The target is a bacterial FMN-dependent NADPH-azoreductase.

Target sequence: MAKLEIIIASTRPGRIGLAVGEWFETRAKEHAGFDDIELVDLAEVNLPFMNEPHHPRLGKYTHRHTRDWSAKVAEADAFVFVMPEYNFGYNAELKNAIDYLHREWQYKPVGLVSYGGVSAGTRAAQMIKQVVTTLKMTPVVESVSIPFVHQLLDEEDGLVANDIMIGSATGMLDELARVADALRPLRGAAAE

Starting minibinder sequence: QKESFFSEEEKEFYSAFFENLFGPKNLASLDEYGVDFLEASEEEIREVIEKFFKKLGYVKPDNLSDEEYEALIFFLRKRAQ

Here is the predicted structure of the unmutated complex.
Amino acid sequence: MAKLEIIIASTRPGRIGLAVGEWFETRAKEHAGFDDIELVDLAEVNLPFMNEPHHPRLGKYTHRHTRDWSAKVAEADAFVFVMPEYNFGYNAELKNAIDYLHREWQYKPVGLVSYGGVSAGTRAAQMIKQVVTTLKMTPVVESVSIPFVHQLLDEEDGLVANDIMIGSATGMLDELARVADALRPLRGAAAE
Amino acid sequence: QKESFFSEEEKEFYSAFFENLFGPKNLASLDEYGVDFLEASEEEIREVIEKFFKKLGYVKPDNLSDEEYEALIFFLRKRAQ
């Protein structure tokens, strides 16, 4: 059983990320590469600014919210980050959520879904790659980059995906499933 | 027109991004509009962009910002060179 967690990184009122995340969740359920799909909304997780006294690599979490977050992330075999681009980078809430944990991220692939205007959030996507690779995550090359995203929003239908988006999501999910399966032995063989 | 939203380096980057994003099949459909992007006015090119976006499935193909039009016009003209 392979679990995919789709993390909606934006938390602000009026965020587009909820619509993008819900669309991707639908694609993931239809794709069938993962047996268990969960949408994880950071607005609902509601982590305070990082407040653990020990370095996360030690696994010595003191707060209930950290242990709950640790348990949630540990369940996943793969991730999708649905992220805005704020000031040429990804948002602070996603960085905070990543910084809370360490071992729970390791040897898991991540798919980067970014959106925006002309740039499609690609600068945010590029910036996060150095963060996730130092955690021994694998950002898959197959990405979903959504330019002109407000032209895809309908008042009644929400996000209306085009064939480019659908094709990109399929390619990402194919690779996420393959890499998650390939990396699984590394997580179980950590003592080896 | 005299003031650009983007540096020359940004325009080159976004043009490469659009070339890869749209892909050769979708981009080939641009020839069907019969527009010389080097000679055409911005108004004519905007009309082509709107038709192209409608074909691609955008719900509001005529609701692009001036910034978005600038990047796309630069791309289409560069591609025509």

All structures and outcomes here are computed predictions, not laboratory measurements.

## Trial 1: F53Y, L64A, E67V

Problem: The binder's Phe53 (helix 3) and Leu64 (a loop) rest against target Phe148, with Leu64 also meeting target Gln151. Glu67 (helix 4) grazes target Val118. What happens with F53Y, L64A and E67V?

Solution: The variant ranks far worse than the start and is dropped. It has no reliable pose, so contacts cannot explain why, though shortening Leu64 may uncover target Phe148.

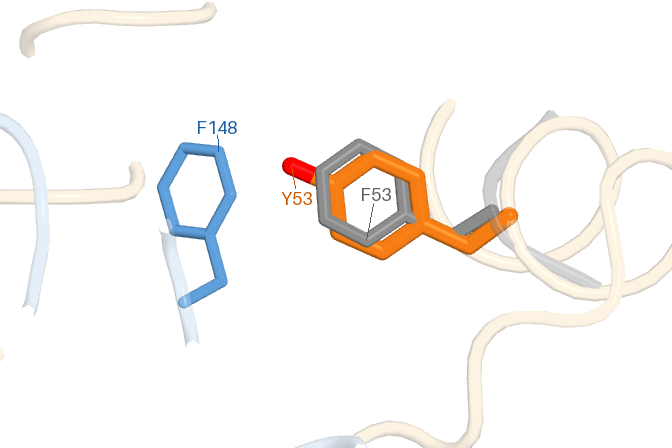
F53Y overlaid on the earlier pose, with the old side chain gray, the new one orange and target Phe148 blue. Each close-up shows one of several predicted models, with close polar atoms joined by dashes; the discussion ignores those that don't recur across predictions.

## Trial 2: F6Y, L21M

Problem: Binder loop residue Phe6 touches target Val118, while Leu21 (helix 1) lies against target Pro147 and Ile164. How do F6Y and L21M fare?

Solution: Computed binding goes down, so the starting design stays. Tyr6 still touches target Val118, but Met21 loses target Ile164. Flexible methionine may fit this patch less snugly, although either mutation could be responsible.

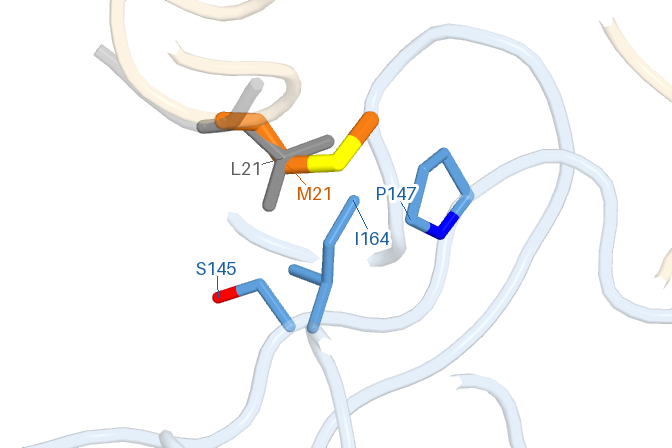
L21M beside target Ser145, Pro147 and Ile164.

## Trial 3: F13Y, P61A

Problem: The binder's Phe13 (helix 1) only brushes target Thr122, and its loop residue Pro61 makes no lasting contact. What do F13Y and P61A do?

Solution: The pair is predicted to bind far more tightly, and both are kept. Tyr13's hydroxyl hydrogen-bonds to target Thr122. Ala61 grazes target Gln151, which loses its bond to the backbone of binder Asn63. The new hydrogen bond or a less constrained loop could explain the gain.

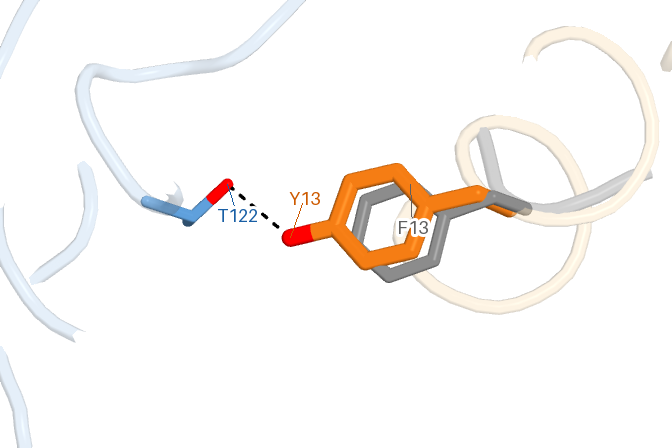
F13Y beside target Thr122.

## Trial 4: F6M, L56M, Y58R

Problem: Binder Phe6 touches target Val118, and Leu56 (helix 3) skims target Asn162, Asp163 and Ile164. Loop residue Tyr58 nestles against target Phe148, Gln151 and Leu152. What follows from F6M, L56M and Y58R?

Solution: The variant greatly underperforms the best design so far in silico, with no dependable pose. Placing a charge against largely nonpolar residues is one possible cause.

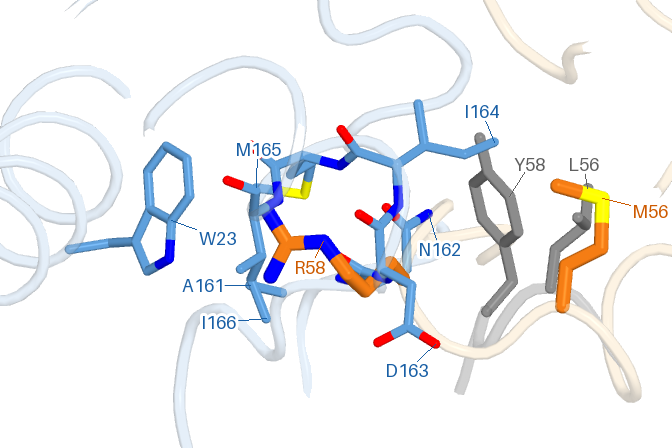
Y58R and L56M overlaid on the earlier pose, with target residues including Asn162, Asp163 and Ile164.

## Trial 5: F18M, L21P, L64F

Problem: Binder Phe18 (helix 1) and Leu64 both contact target Phe148, while Leu21 covers target Pro147 and Ile164. Where do F18M, L21P and L64F rank?

Solution: They rank far worse and are discarded. The binder's placement is uncertain, but proline lacks a backbone hydrogen-bond donor and may disrupt helix 1.

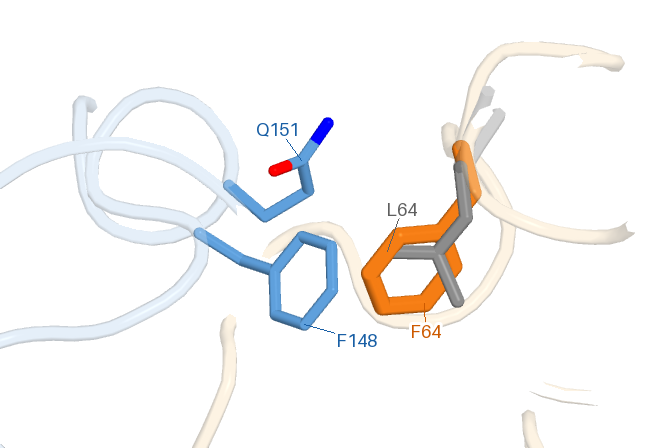
L64F beside target Phe148 and Gln151.

## Trial 6: L21F

Problem: Binder Leu21 sits on target Pro147 and Ile164. What does L21F do alone?

Solution: Computed binding goes up, and the mutation is carried forward. Phe21 touches the same two residues, probably offering a broader face to the proline ring. Elsewhere, target Arg123 trades a hydrogen bond with binder Tyr14 for packing with binder Tyr13, Phe18 reaches target Val118, and Asn63 regains its bond to target Gln151.

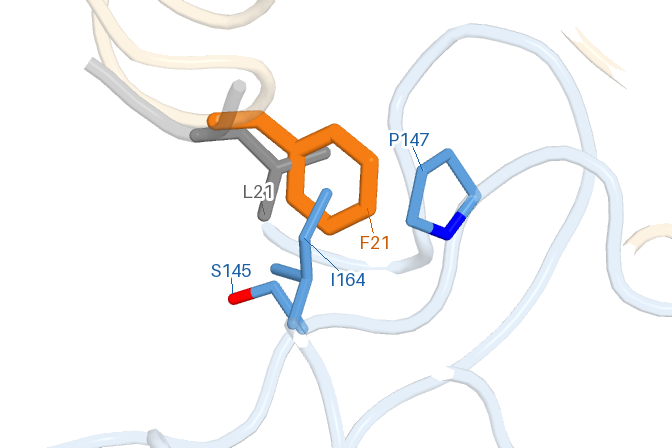
L21F beside target Ser145, Pro147 and Ile164.

## Trial 7: F18L, F53L

Problem: Binder Phe18 and Phe53 both lean on target Phe148, with Phe18 also on target Val118. What if F18L and F53L replace both rings?

Solution: Predicted binding is about unchanged, and the phenylalanines stay. Leu18 keeps both partners, while Leu53 loses steady contact. A smaller hydrophobic residue seems sufficient at position 18, and the contact from position 53 looks dispensable here.

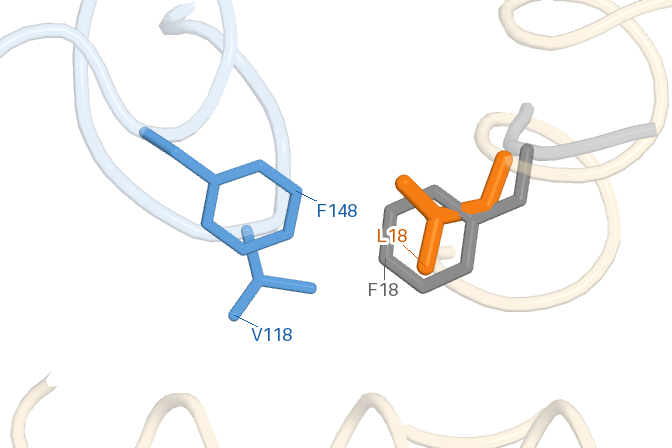
F18L beside target Val118 and Phe148.

## Trial 8: F21Y, S29E, E68D

Problem: Binder Phe21 covers target Pro147 and Ile164, Ser29 (helix 2) has no steady partner, and Glu68 (helix 4) meets target Val118 and Phe148. How do F21Y, S29E and E68D compare?

Solution: The variant outperforms the best design so far in silico and replaces it. Tyr21 adds a hydrogen bond to target Asn162, Glu29 stays off the interface, and Asp68 retains only target Phe148. The added bond or the withdrawal of an acidic side chain from nonpolar valine might help, but no mutation is isolated.

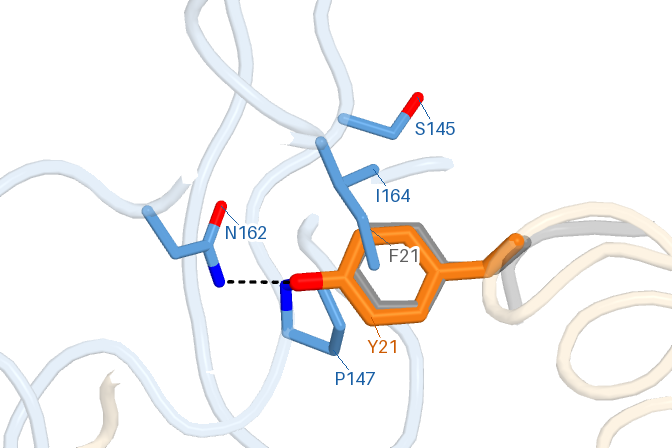
F21Y beside target Pro147, Asn162 and Ile164.

## Trial 9: Y58R, L72F

Problem: Binder Tyr58 now hydrogen-bonds to the backbone of target Pro147 while contacting target Phe148, Gln151 and Leu152. Leu72 (helix 4) also presses on target Phe148. What comes of Y58R and L72F?

Solution: The pair is predicted to bind far more weakly and is dropped. Arg58 hydrogen-bonds to the target's Gln151 and its backbone at Pro147 and Phe148, but no longer packs against Phe148, which binder Phe72 merely brushes. Extra polar bonds apparently cannot replace that hydrophobic packing.

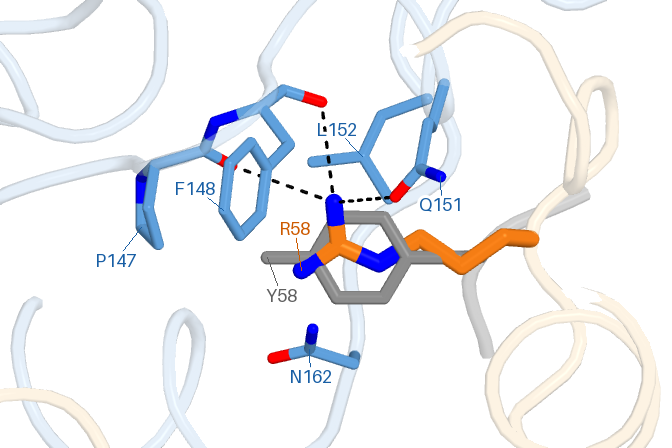
Y58R beside target Pro147, Phe148, Gln151 and Leu152.

## Trial 10: Y13Q, F17N

Problem: In binder helix 1, Tyr13 bonds to target Thr122 and touches target Arg123, while Phe17 spans target Ala120, Thr122, Ser145 and Pro147. What is the effect of Y13Q and F17N?

Solution: The ranking hardly moves, and neither is adopted. Gln13 has no steady contact, and Asn17 exchanges its packing for a hydrogen bond to target Thr122. That bond may compensate, but the contacts do not fully explain the tolerance.

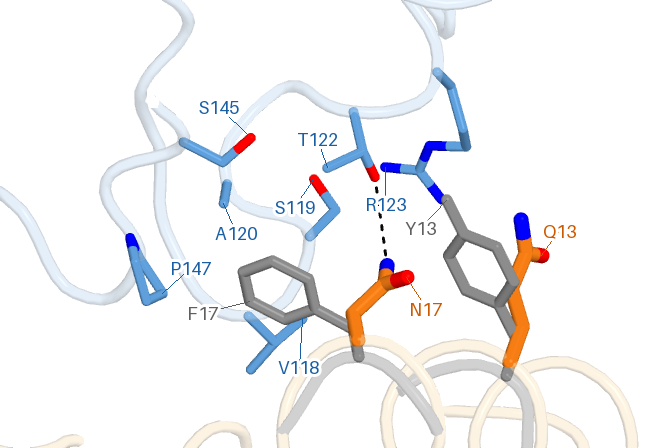
Y13Q and F17N beside target Ala120, Thr122, Arg123, Ser145 and Pro147.

## Trial 11: Y21H

Problem: Binder Tyr21 lies on target Pro147 and Ile164 and bonds to target Asn162. Does Y21H change anything?

Solution: Computed binding stays about level, and tyrosine remains. His21 keeps the packing without the hydrogen bond, suggesting that a flat ring matters more than the hydroxyl.

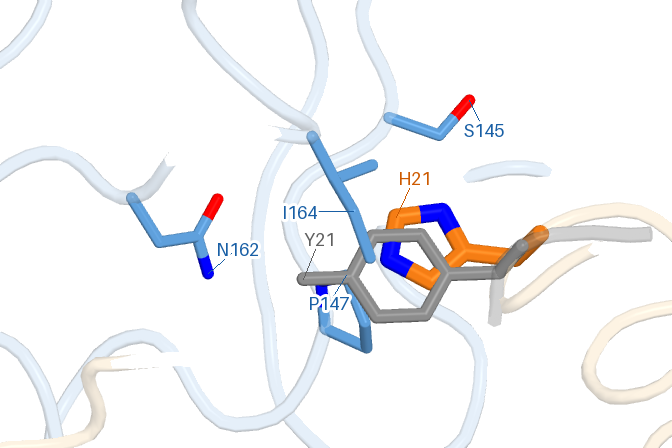
Y21H beside target Pro147, Asn162 and Ile164.

## Trial 12: F22R, L56M, L72A

Problem: Binder Phe22 (helix 1) and Leu56 make glancing contact around target Ile164, while Leu72 rests on target Phe148. How do F22R, L56M and L72A perform?

Solution: They underperform badly in silico and are discarded. No trustworthy pose emerges. Alanine may leave a gap beside target Phe148, or arginine may disturb the binder's own fold.

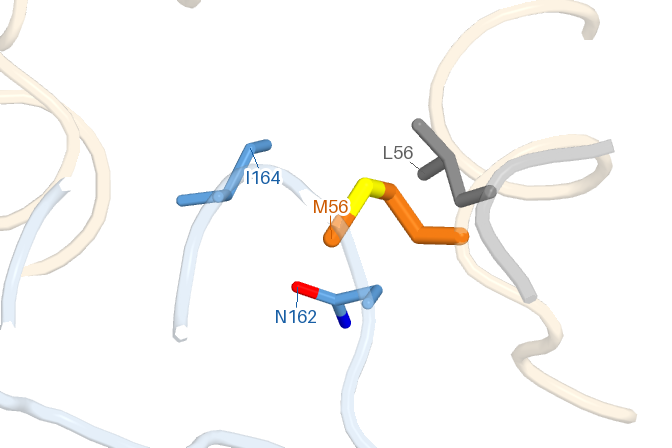
L56M beside target Asn162 and Ile164.

## Trial 13: Y58A, L72I

Problem: Binder Tyr58 engages target Pro147, Phe148, Gln151 and Leu152, and Leu72 adjoins the same phenylalanine. What happens with Y58A and L72I?

Solution: Computed binding falls steeply, so neither is kept. Ile72 still contacts target Phe148, but Ala58 retains only target Gln151. Losing tyrosine's ring and hydrogen bond is the likelier cause.

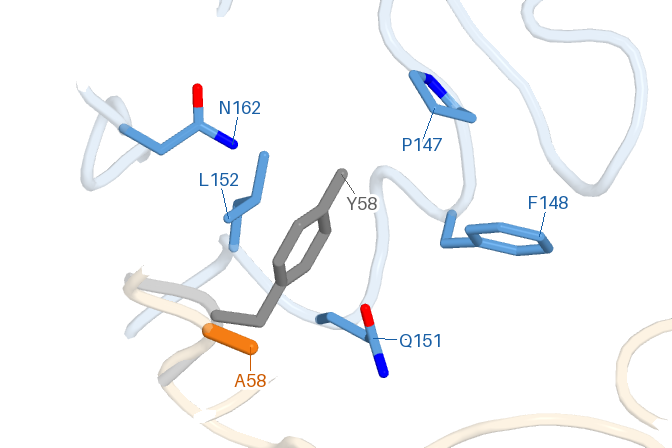
Y58A beside target Pro147, Phe148, Gln151 and Leu152.

## Trial 14: D68F, K78R

Problem: In binder helix 4, Asp68 touches target Phe148 and Lys78 has no lasting target contact. Where do D68F and K78R land?

Solution: The variant ranks worse and is set aside. Phe68 spreads across target Gly117, Val118 and Phe148, while Arg78 remains unengaged. Binder Leu64 loses target Phe148, so the bulky ring may be crowding out a neighbour.

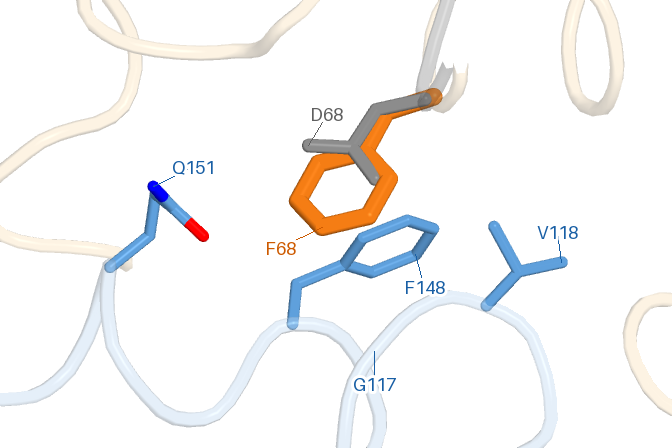
D68F beside target Gly117, Val118, Phe148 and Gln151.

## Trial 15: F17T, Y58V, V59W

Problem: Binder Phe17 and Tyr58 both meet the patch around target Pro147. Loop residue Val59 touches target Leu152 and Val160 and bonds backbone to backbone with target Gln151. What do F17T, Y58V and V59W bring?

Solution: The variant is predicted to bind much more weakly and is dropped. It cannot be placed with confidence. Removing two rings while enlarging a loop residue may spoil the fit.

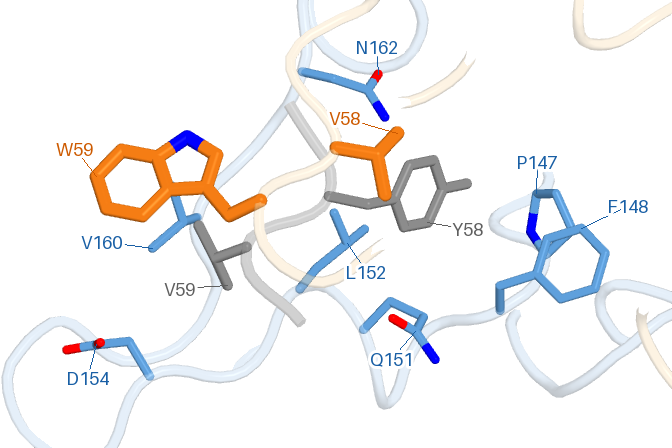
Y58V and V59W beside target Phe148, Gln151, Leu152 and Val160.

## What the target wants

The overall best design carries F13Y, L21Y, S29E, P61A and E68D. It ranks far better than the start, with a confidently predicted interface.

Final sequence: QKESFFSEEEKEYYSAFFENYFGPKNLAELDEYGVDFLEASEEEIREVIEKFFKKLGYVKADNLSDEDYEALIFFLRKRAQ

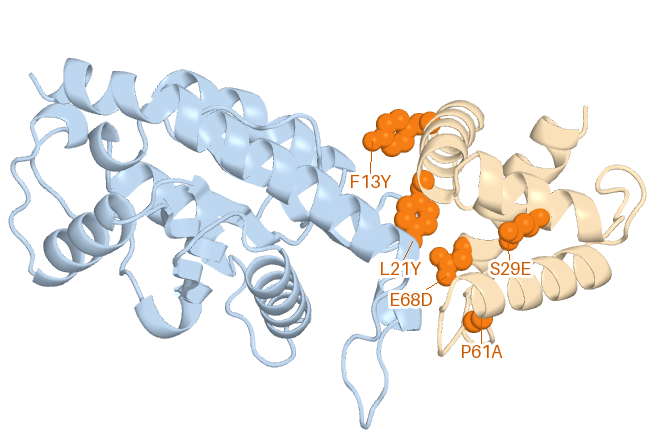
The final complex, with the target pale blue, the binder pale orange and the mutated side chains as orange spheres.

The predictions favor hydrophobic side chains around target Phe148, supplied by binder Phe18, Tyr58, Leu64 and Leu72. Tyr58 looks especially valuable because it combines ring packing with a hydrogen bond to the target backbone. Every variant replacing it ranks far worse, though each carries other mutations. Nearby, the backbones of binder Val59, Lys60 and Asn63 hold target Gln151.

At binder position 21, they favor an aromatic ring over target Pro147 and Ile164, whether phenylalanine, tyrosine or histidine. A hydrogen-bonding residue at binder position 13 or 17 appears to suit target Thr122, and a short side chain seems to suit binder position 68.

Judging from combined mutations, the predictions argue against charged or small residues at binder position 58, proline in helix 1, a bulky ring at 68, and trimming Leu64 or Leu72 to alanine.